A binder for the glutathione binding-like protein from Dorea faces a chemically mixed surface, on which leucines and aromatic rings lie among lysines and glutamates. It must cover the nonpolar groups without stranding a charge away from water, and do so with side chains that fit the space available. The structures and outcomes described here come from computational prediction, and real binding may differ.

The target sequence, which may be one domain of the protein, is: MYLRKRRPSIYAHQNEADEITYLKENLLLPIEKAGAATFQTDLERFAYQEKDALTEIDKRLSKRKYLLGDTVTEADKLLYQTLLWHDYIYYYLYKLNFTKSFDFANIARYEAELKQIPDIADSIQIEDEKRKAFLGLEDAWNPYHLVFCGPEDEVWQ

The starting design, an 81-residue minibinder, is: MSAEEKSLEELEELAAKLEEKSKKLVGSGNPEEELREIDKISDRLFEMVLELVNDFDKGSAIFPAIIFVSRQIRKVKERMQ

The two are predicted to dock like this:
Amino acid sequence: MYLRKRRPSIYAHQNEADEITYLKENLLLPIEKAGAATFQTDLERFAYQEKDALTEIDKRLSKRKYLLGDTVTEADKLLYQTLLWHDYIYYYLYKLNFTKSFDFANIARYEAELKQIPDIADSIQIEDEKRKAFLGLEDAWNPYHLVFCGPEDEVWQ
Amino acid sequence: MSAEEKSLEELEELAAKLEEKSKKLVGSGNPEEELREIDKISDRLFEMVLELVNDFDKGSAIFPAIIFVSRQIRKVKERMQ
């Protein structure tokens, strides 16, 4: 698998494009590989990669309001959407259940702040996406057409 | 018209090709060549999912695309095991 170079440096997030590349390679890719896993050891490897990326992001957000400083960028919109998809969908569907994103203190603060920005908050209707994701599964995977009940919005306030 | 629509169509076409190749692998007289072709298609699907992220206006489509691709690859892996 290959889009660009192998692994971005943890020190190299200097512009929006580099940050988006970091999120793609260190968060979205492990999520997708966990969803494709058919062996327990592969699932665990990719789930830990996702957890490690969230841990690093939380650490960076301890020193920055947003990913690139004091200004919201498209990288923040992508991360916000990814965090909601993690908590509402991938946590359950892909068994990525080590942690919810809001269990990280700086991520929880970050999400609460971005939720107040209409351009970010309105970019995703997560309850609708949750319903579509689980109800869109083939009958072999979801024969009774059930949707997970959580998480509730109040849990993260 | 849009790059997003072309990319989603290509994902579906590659996924269908992957499904077809995996079925042939079960009864193939040349499984090594089929495995190599499947690996190429799987790598292409991963790369395309990551490229959809380059266009933020595709945000709502990117995440369902991840589900679609991961499930197609999983089906292939299950047949090879």

The binder meets the target mainly through its second and third helices. Every substitution is made in the binder, and each variant is built on the running best and compared with it.

The first variant is N54I. Binder Asn54, on the second helix, forms a hydrogen bond with target Lys24. The substitution is expected to reduce affinity, and no reliable bound arrangement emerges. Isoleucine cannot supply the hydrogen bond, and in this starting background it apparently finds nothing to compensate. The starting design remains the running best.

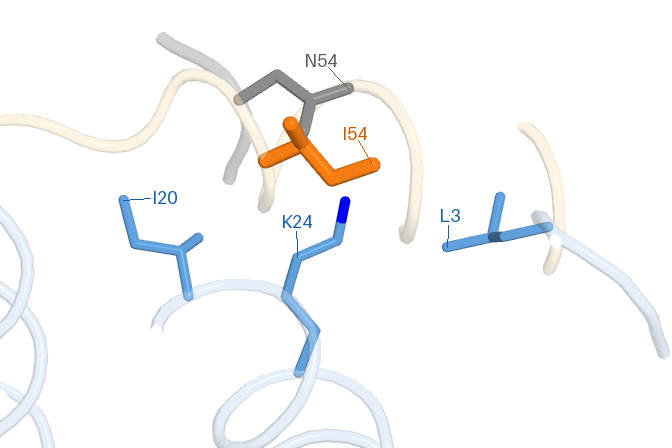
N54I, laid onto the earlier design's pose near target Ile20 and Lys24, with the old side chain gray, the new one orange and target residues blue. Only one of the repeated predictions is pictured each time, with dashes for its possible hydrogen bonds; only those that persist from model to model count as bonds in the text.

In S42I/F68K/R71M, binder Ser42 on the second helix and Phe68 on the third start with no lasting target contact, while Arg71, also on the third, grazes target Leu137. Predicted affinity is higher, and this variant becomes the running best. Met71 lies against target Gly35, Tyr94 and Trp141, Lys68 only brushes target Gly136, and Ile42 stays clear. The binder also shifts, bringing its Ser70 into a hydrogen bond with target Glu32. An uncharged, flexible chain plausibly suits the aromatic patch better than arginine does, although the substitutions cannot be credited separately.

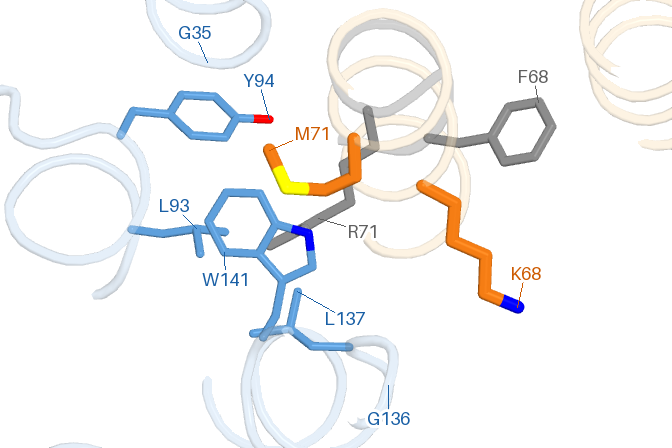
R71M and F68K, with target Gly35, Tyr94, Gly136, Leu137 and Trp141.

P64A replaces a third-helix proline that rests on target Lys132. It is predicted to be tolerated, with about the same affinity, and is not carried forward. Ala64 makes no persistent contact, while binder Ser60 gains a hydrogen bond to target Glu129. The proline contact therefore seems dispensable, or easily offset.

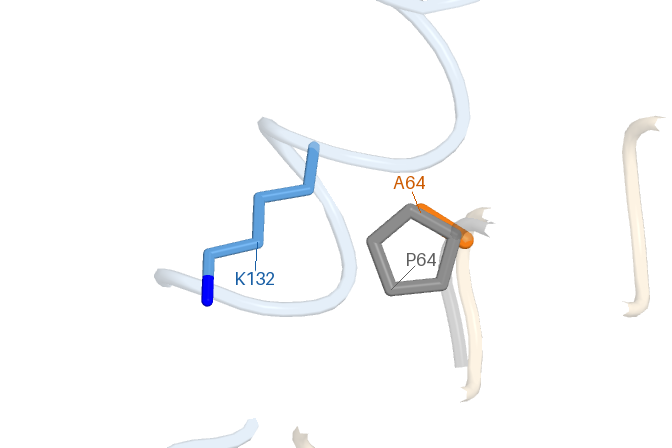
P64A beside target Lys132.

F56Y/R74V alters binder Phe56, a loop residue lying on target Leu78 and Gln81, and third-helix Arg74, which lies on target Ala36 and Trp141. Predicted affinity is lower. Tyr56 leaves target Leu78 and scarcely reaches target Gln81, whereas Val74 keeps both of the arginine's partners. The weakened loop packing may be responsible, but a short, branched valine may also be a poor stand-in for arginine's long chain.

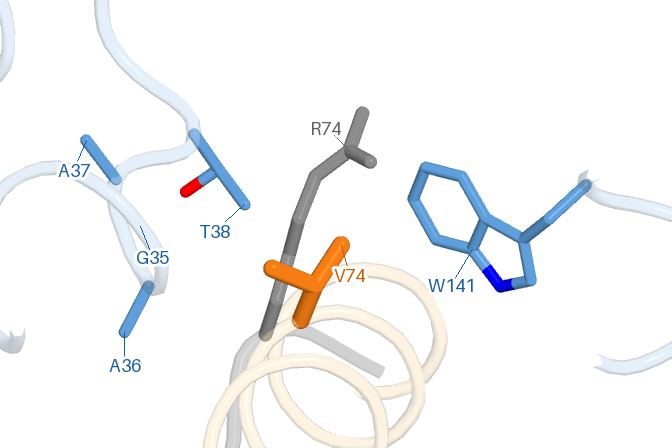
R74V, with target Ala36, Thr38 and Trp141.

F56M/R74Y changes the same two binder residues, exchanging the ring on target Leu78 for a flexible chain and the arginine on target Trp141 for a ring. The pair is predicted to be severely damaging. With no credible complex to inspect, the cause could lie at either position.

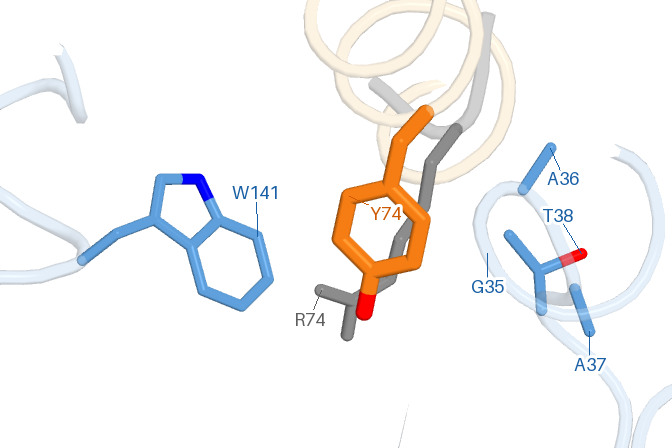
R74Y, with target Ala36, Thr38 and Trp141.

F56L/R74Q/Q81E revisits those contacts and adds the binder's terminal Gln81, which hydrogen bonds to target Thr38 and rests on target Phe39. This combination is expected to reduce affinity sharply, and the binder's placement becomes uncertain. Removing a positive charge and adding a negative one near the same target loop may be unfavorable, as may losing the ring at binder position 56.

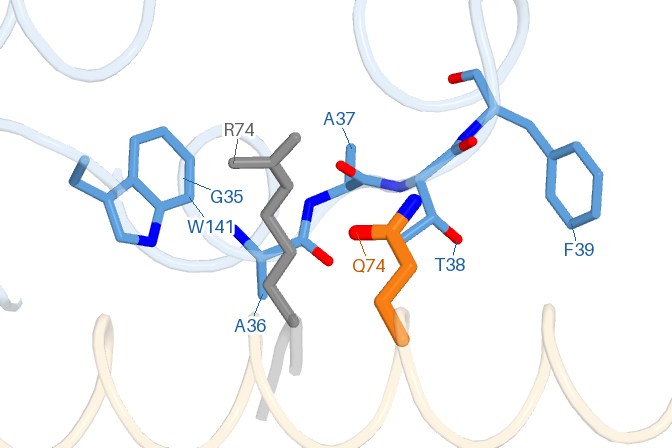
R74Q, laid onto the earlier design's pose, with target Ala36, Thr38, Phe39 and Trp141.

In S70R/R74Y, the loss of binder Arg74 from target Ala36 and Trp141 accompanies a change at third-helix Ser70, which hydrogen bonds to target Glu32, including its backbone. Predicted affinity is far lower, with no dependable binding mode. Arginine could in principle pair with the glutamate, but a serine that reaches the target backbone probably has little spare room. Tyr74 may contribute as well.

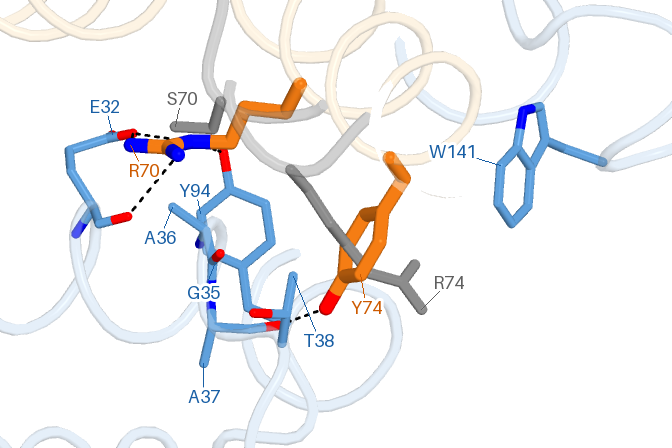
S70R and R74Y, with target Glu32, Gly35, Ala36, Tyr94 and Trp141.

I66L/S70E changes two third-helix residues that meet target Glu32, Ile66 through packing and Ser70 through hydrogen bonding. The variant is predicted to be highly damaging and yields no convincing complex. Glu70 would bring both extra bulk and a like charge to the target glutamate, a likely liability, though the effect of Leu66 is unresolved.

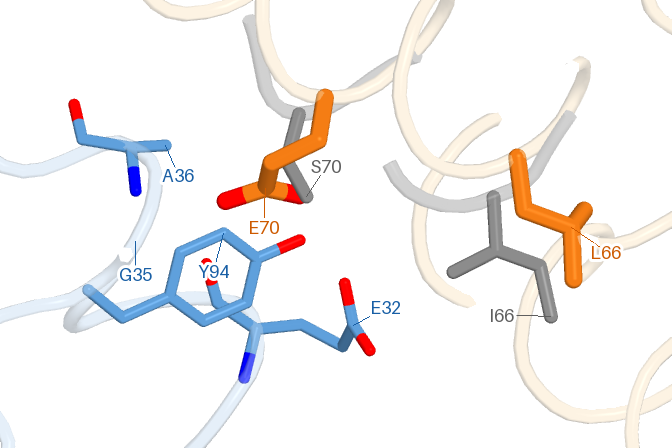
S70E and I66L, with target Glu32, Gly35, Ala36 and Tyr94.

F46Y/V53A/Q81R spans the interface. On the second helix, binder Phe46 covers target Leu29, Glu32 and Lys33, and Val53 touches target Leu78; binder Gln81 meets target Thr38 and Phe39. The set is predicted to be tolerated, with no clear gain, so the running best stands. Tyr46 keeps the same neighbors, Ala53 makes only glancing contacts, and Arg81 hydrogen bonds to the backbone of target Thr38 while still touching target Phe39. Preserving an aromatic face and a hydrogen bond donor may explain the neutral result.

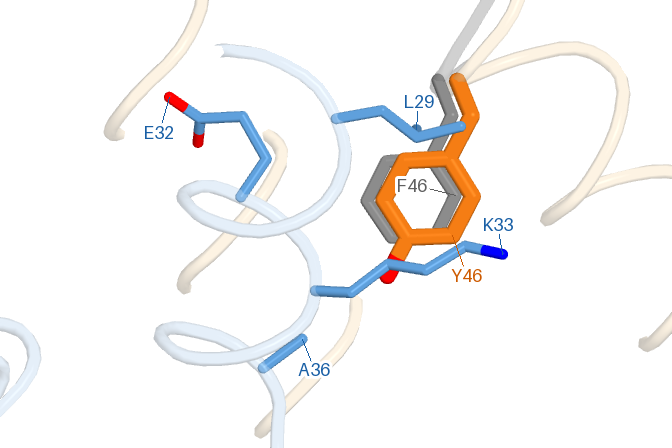
F46Y, with target Leu29, Glu32 and Lys33.

F63M concerns a third-helix ring that sits against target Trp85, Ile89, Tyr90 and Glu129. This single substitution is expected to enhance affinity and joins the running best. Met63 retains the contacts with target Trp85, Ile89 and Tyr90 but no longer presses on Glu129. A flexible, unbranched chain probably conforms to this hydrophobic cluster better than a rigid ring, and may leave the nearby carboxylate more accessible to water.

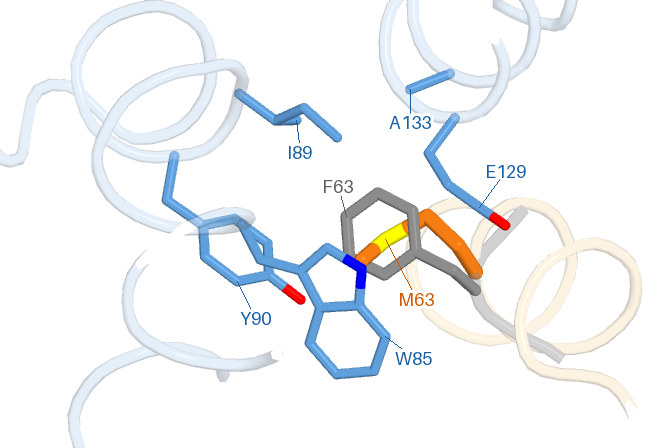
F63M, with target Trp85, Ile89, Tyr90 and Glu129.

L50N/N54D/S70K replaces binder Leu50, which packs from the second helix against target Lys24, Leu28 and Leu29; Asn54, now only skimming target Ile20 and Lys24; and Ser70, still bonded to target Glu32. Predicted affinity falls steeply, and no trustworthy complex is obtained. Asn50 would place an amide against leucines and Lys70 would crowd the serine's site. Either could outweigh any attraction between Asp54 and the target lysine.

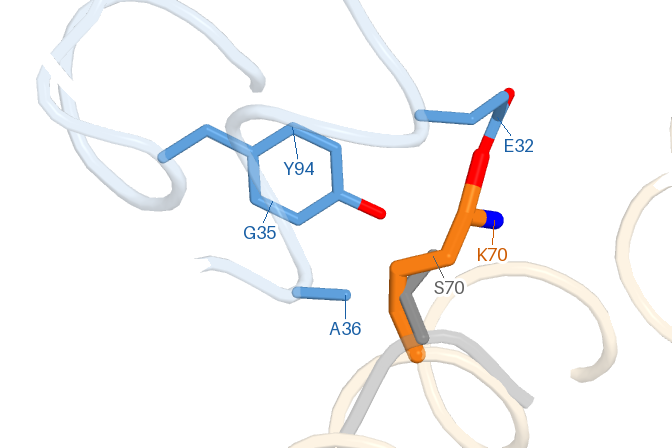
S70K, with target Glu32, Gly35, Ala36 and Tyr94.

F46Y/I67A/R74F combines the earlier change over target Leu29, Glu32 and Lys33 with changes at binder Ile67, a third-helix contact for target Leu93 and Ala133, and Arg74, which lies on target Ala36 and Trp141 near the like charge of Lys95. It is predicted to be very damaging, leaving the binder without a well-defined position. Since Tyr46 is accommodated in another variant, suspicion falls on the gap left by Ala67 or the ring at 74. Any relief of charge repulsion is evidently insufficient.

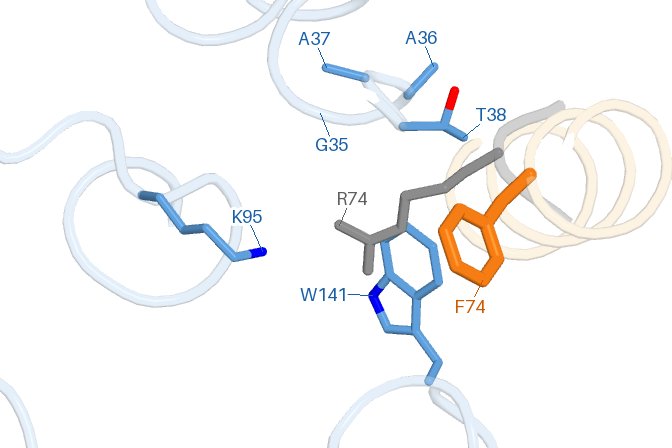
R74F, with target Ala36, Lys95 and Trp141.

L50E/M63I/R74L alters binder Leu50 on target Lys24, Leu28 and Leu29, binder Met63 on target Trp85, Ile89 and Tyr90, and binder Arg74 on target Ala36 and Trp141. Predicted affinity is much lower, and the docking is again unreliable. Burying a carboxylate against leucines is a plausible cost, as is the branching of Ile63 or the shorter reach of Leu74.

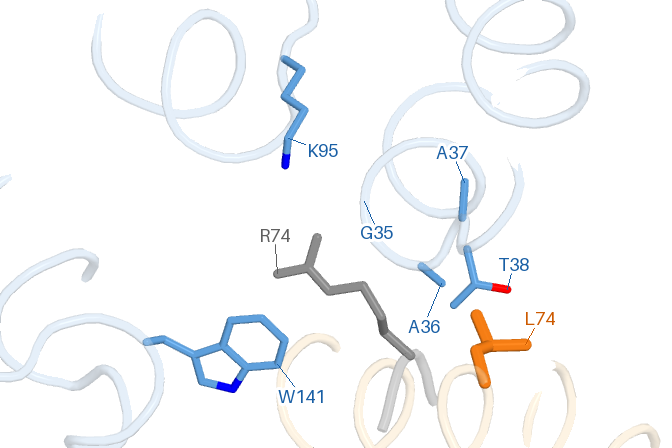
R74L, laid onto the earlier design's pose, with target Ala36, Lys95 and Trp141.

In N54I/E78A, both original residues make marginal contacts: binder Asn54 with target Ile20 and Lys24, and third-helix Glu78 with target Thr38 and Trp141. The pair is predicted to be advantageous and becomes the running best. Ile54 nestles among target Ile20, Lys24, Leu28 and Leu78, while Ala78 only skirts target Thr38. Binder Glu47 gains a salt bridge to target Lys24, and binder Phe56 loses contacts. The contrast with the first variant suggests that context matters: here the asparagine has no hydrogen bond to forfeit, and isoleucine can reach a nonpolar hollow. Ala78 may also help.

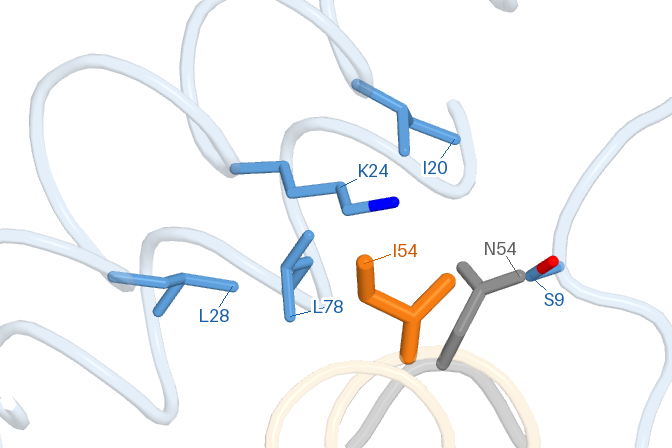
N54I, with target Ile20, Lys24, Leu28 and Leu78.

I54L/P64N exchanges the binder isoleucine in that hollow for its isomer and replaces the proline resting on target Lys132. These substitutions are expected to reduce affinity greatly. Leu54 touches target Ile20 and Lys24 but misses Leu28 and Leu78, and the salt bridge from binder Glu47 disappears. Asn64 keeps the lysine contact and hydrogen bonds to target Glu129 and the backbone of target Ala133. Those bonds apparently cannot make up for poorer packing, and may themselves pull the binder out of position.

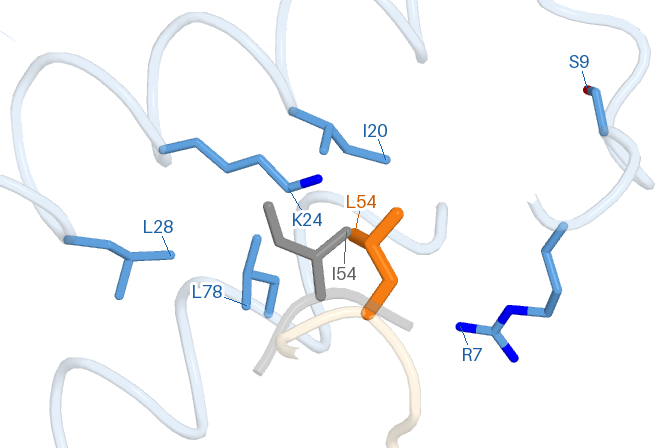
I54L, with target Ile20, Lys24, Leu28 and Leu78.

E4A/I54N changes binder Glu4, on the first helix with no regular target contact, and withdraws Ile54 from target Ile20, Lys24, Leu28 and Leu78. Predicted affinity is lower. Asn54 hydrogen bonds to target Lys24, but the hydrophobic packing and the binder Glu47 salt bridge are lost. Because Ala4 also stays off the interface, position 54 is the likelier cause, supporting a role for isoleucine in this background.

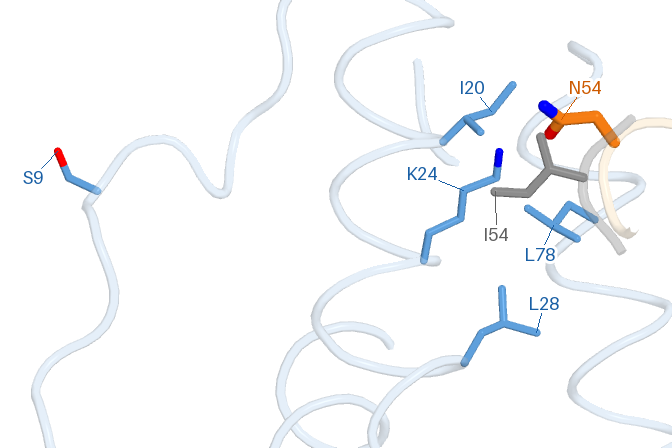
I54N, with target Ile20, Lys24, Leu28 and Leu78.

The best design overall carries S42I/N54I/F63M/F68K/R71M/E78A. Its interface is modelled with confidence, and its predicted affinity is far higher than that of the starting design.

Its sequence is: MSAEEKSLEELEELAAKLEEKSKKLVGSGNPEEELREIDKIIDRLFEMVLELVIDFDKGSAIMPAIIKVSMQIRKVKARMQ

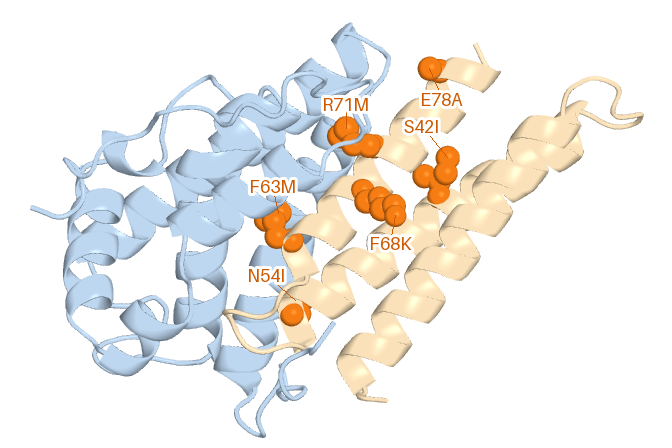
The final complex, with the target pale blue, the binder pale orange and the side chains that differ from the start as orange spheres.

For this target, the predictions favor nonpolar side chains of well-matched shape. On the binder's second helix, that means an aromatic ring at 46, leucine at 50 and, once the rest of the interface permits, isoleucine at 54 against target Ile20, Leu28 and Leu78, with binder Glu47 pairing with target Lys24. On the third helix, they favor methionine at 63 against target Trp85 and Ile89, isoleucine at 67 against target Leu93 and Tyr94, and probably methionine at 71 against target Leu137 and Trp141. A hydrogen bond donor at binder position 81 suits target Thr38.

The predictions also favor keeping the small Ser70 and the long Arg74 of the binder, although neither is ever changed alone. The changes to avoid appear to be large charged residues at 70, polar residues at 50, and the trading of snug hydrophobic packing for extra hydrogen bonds.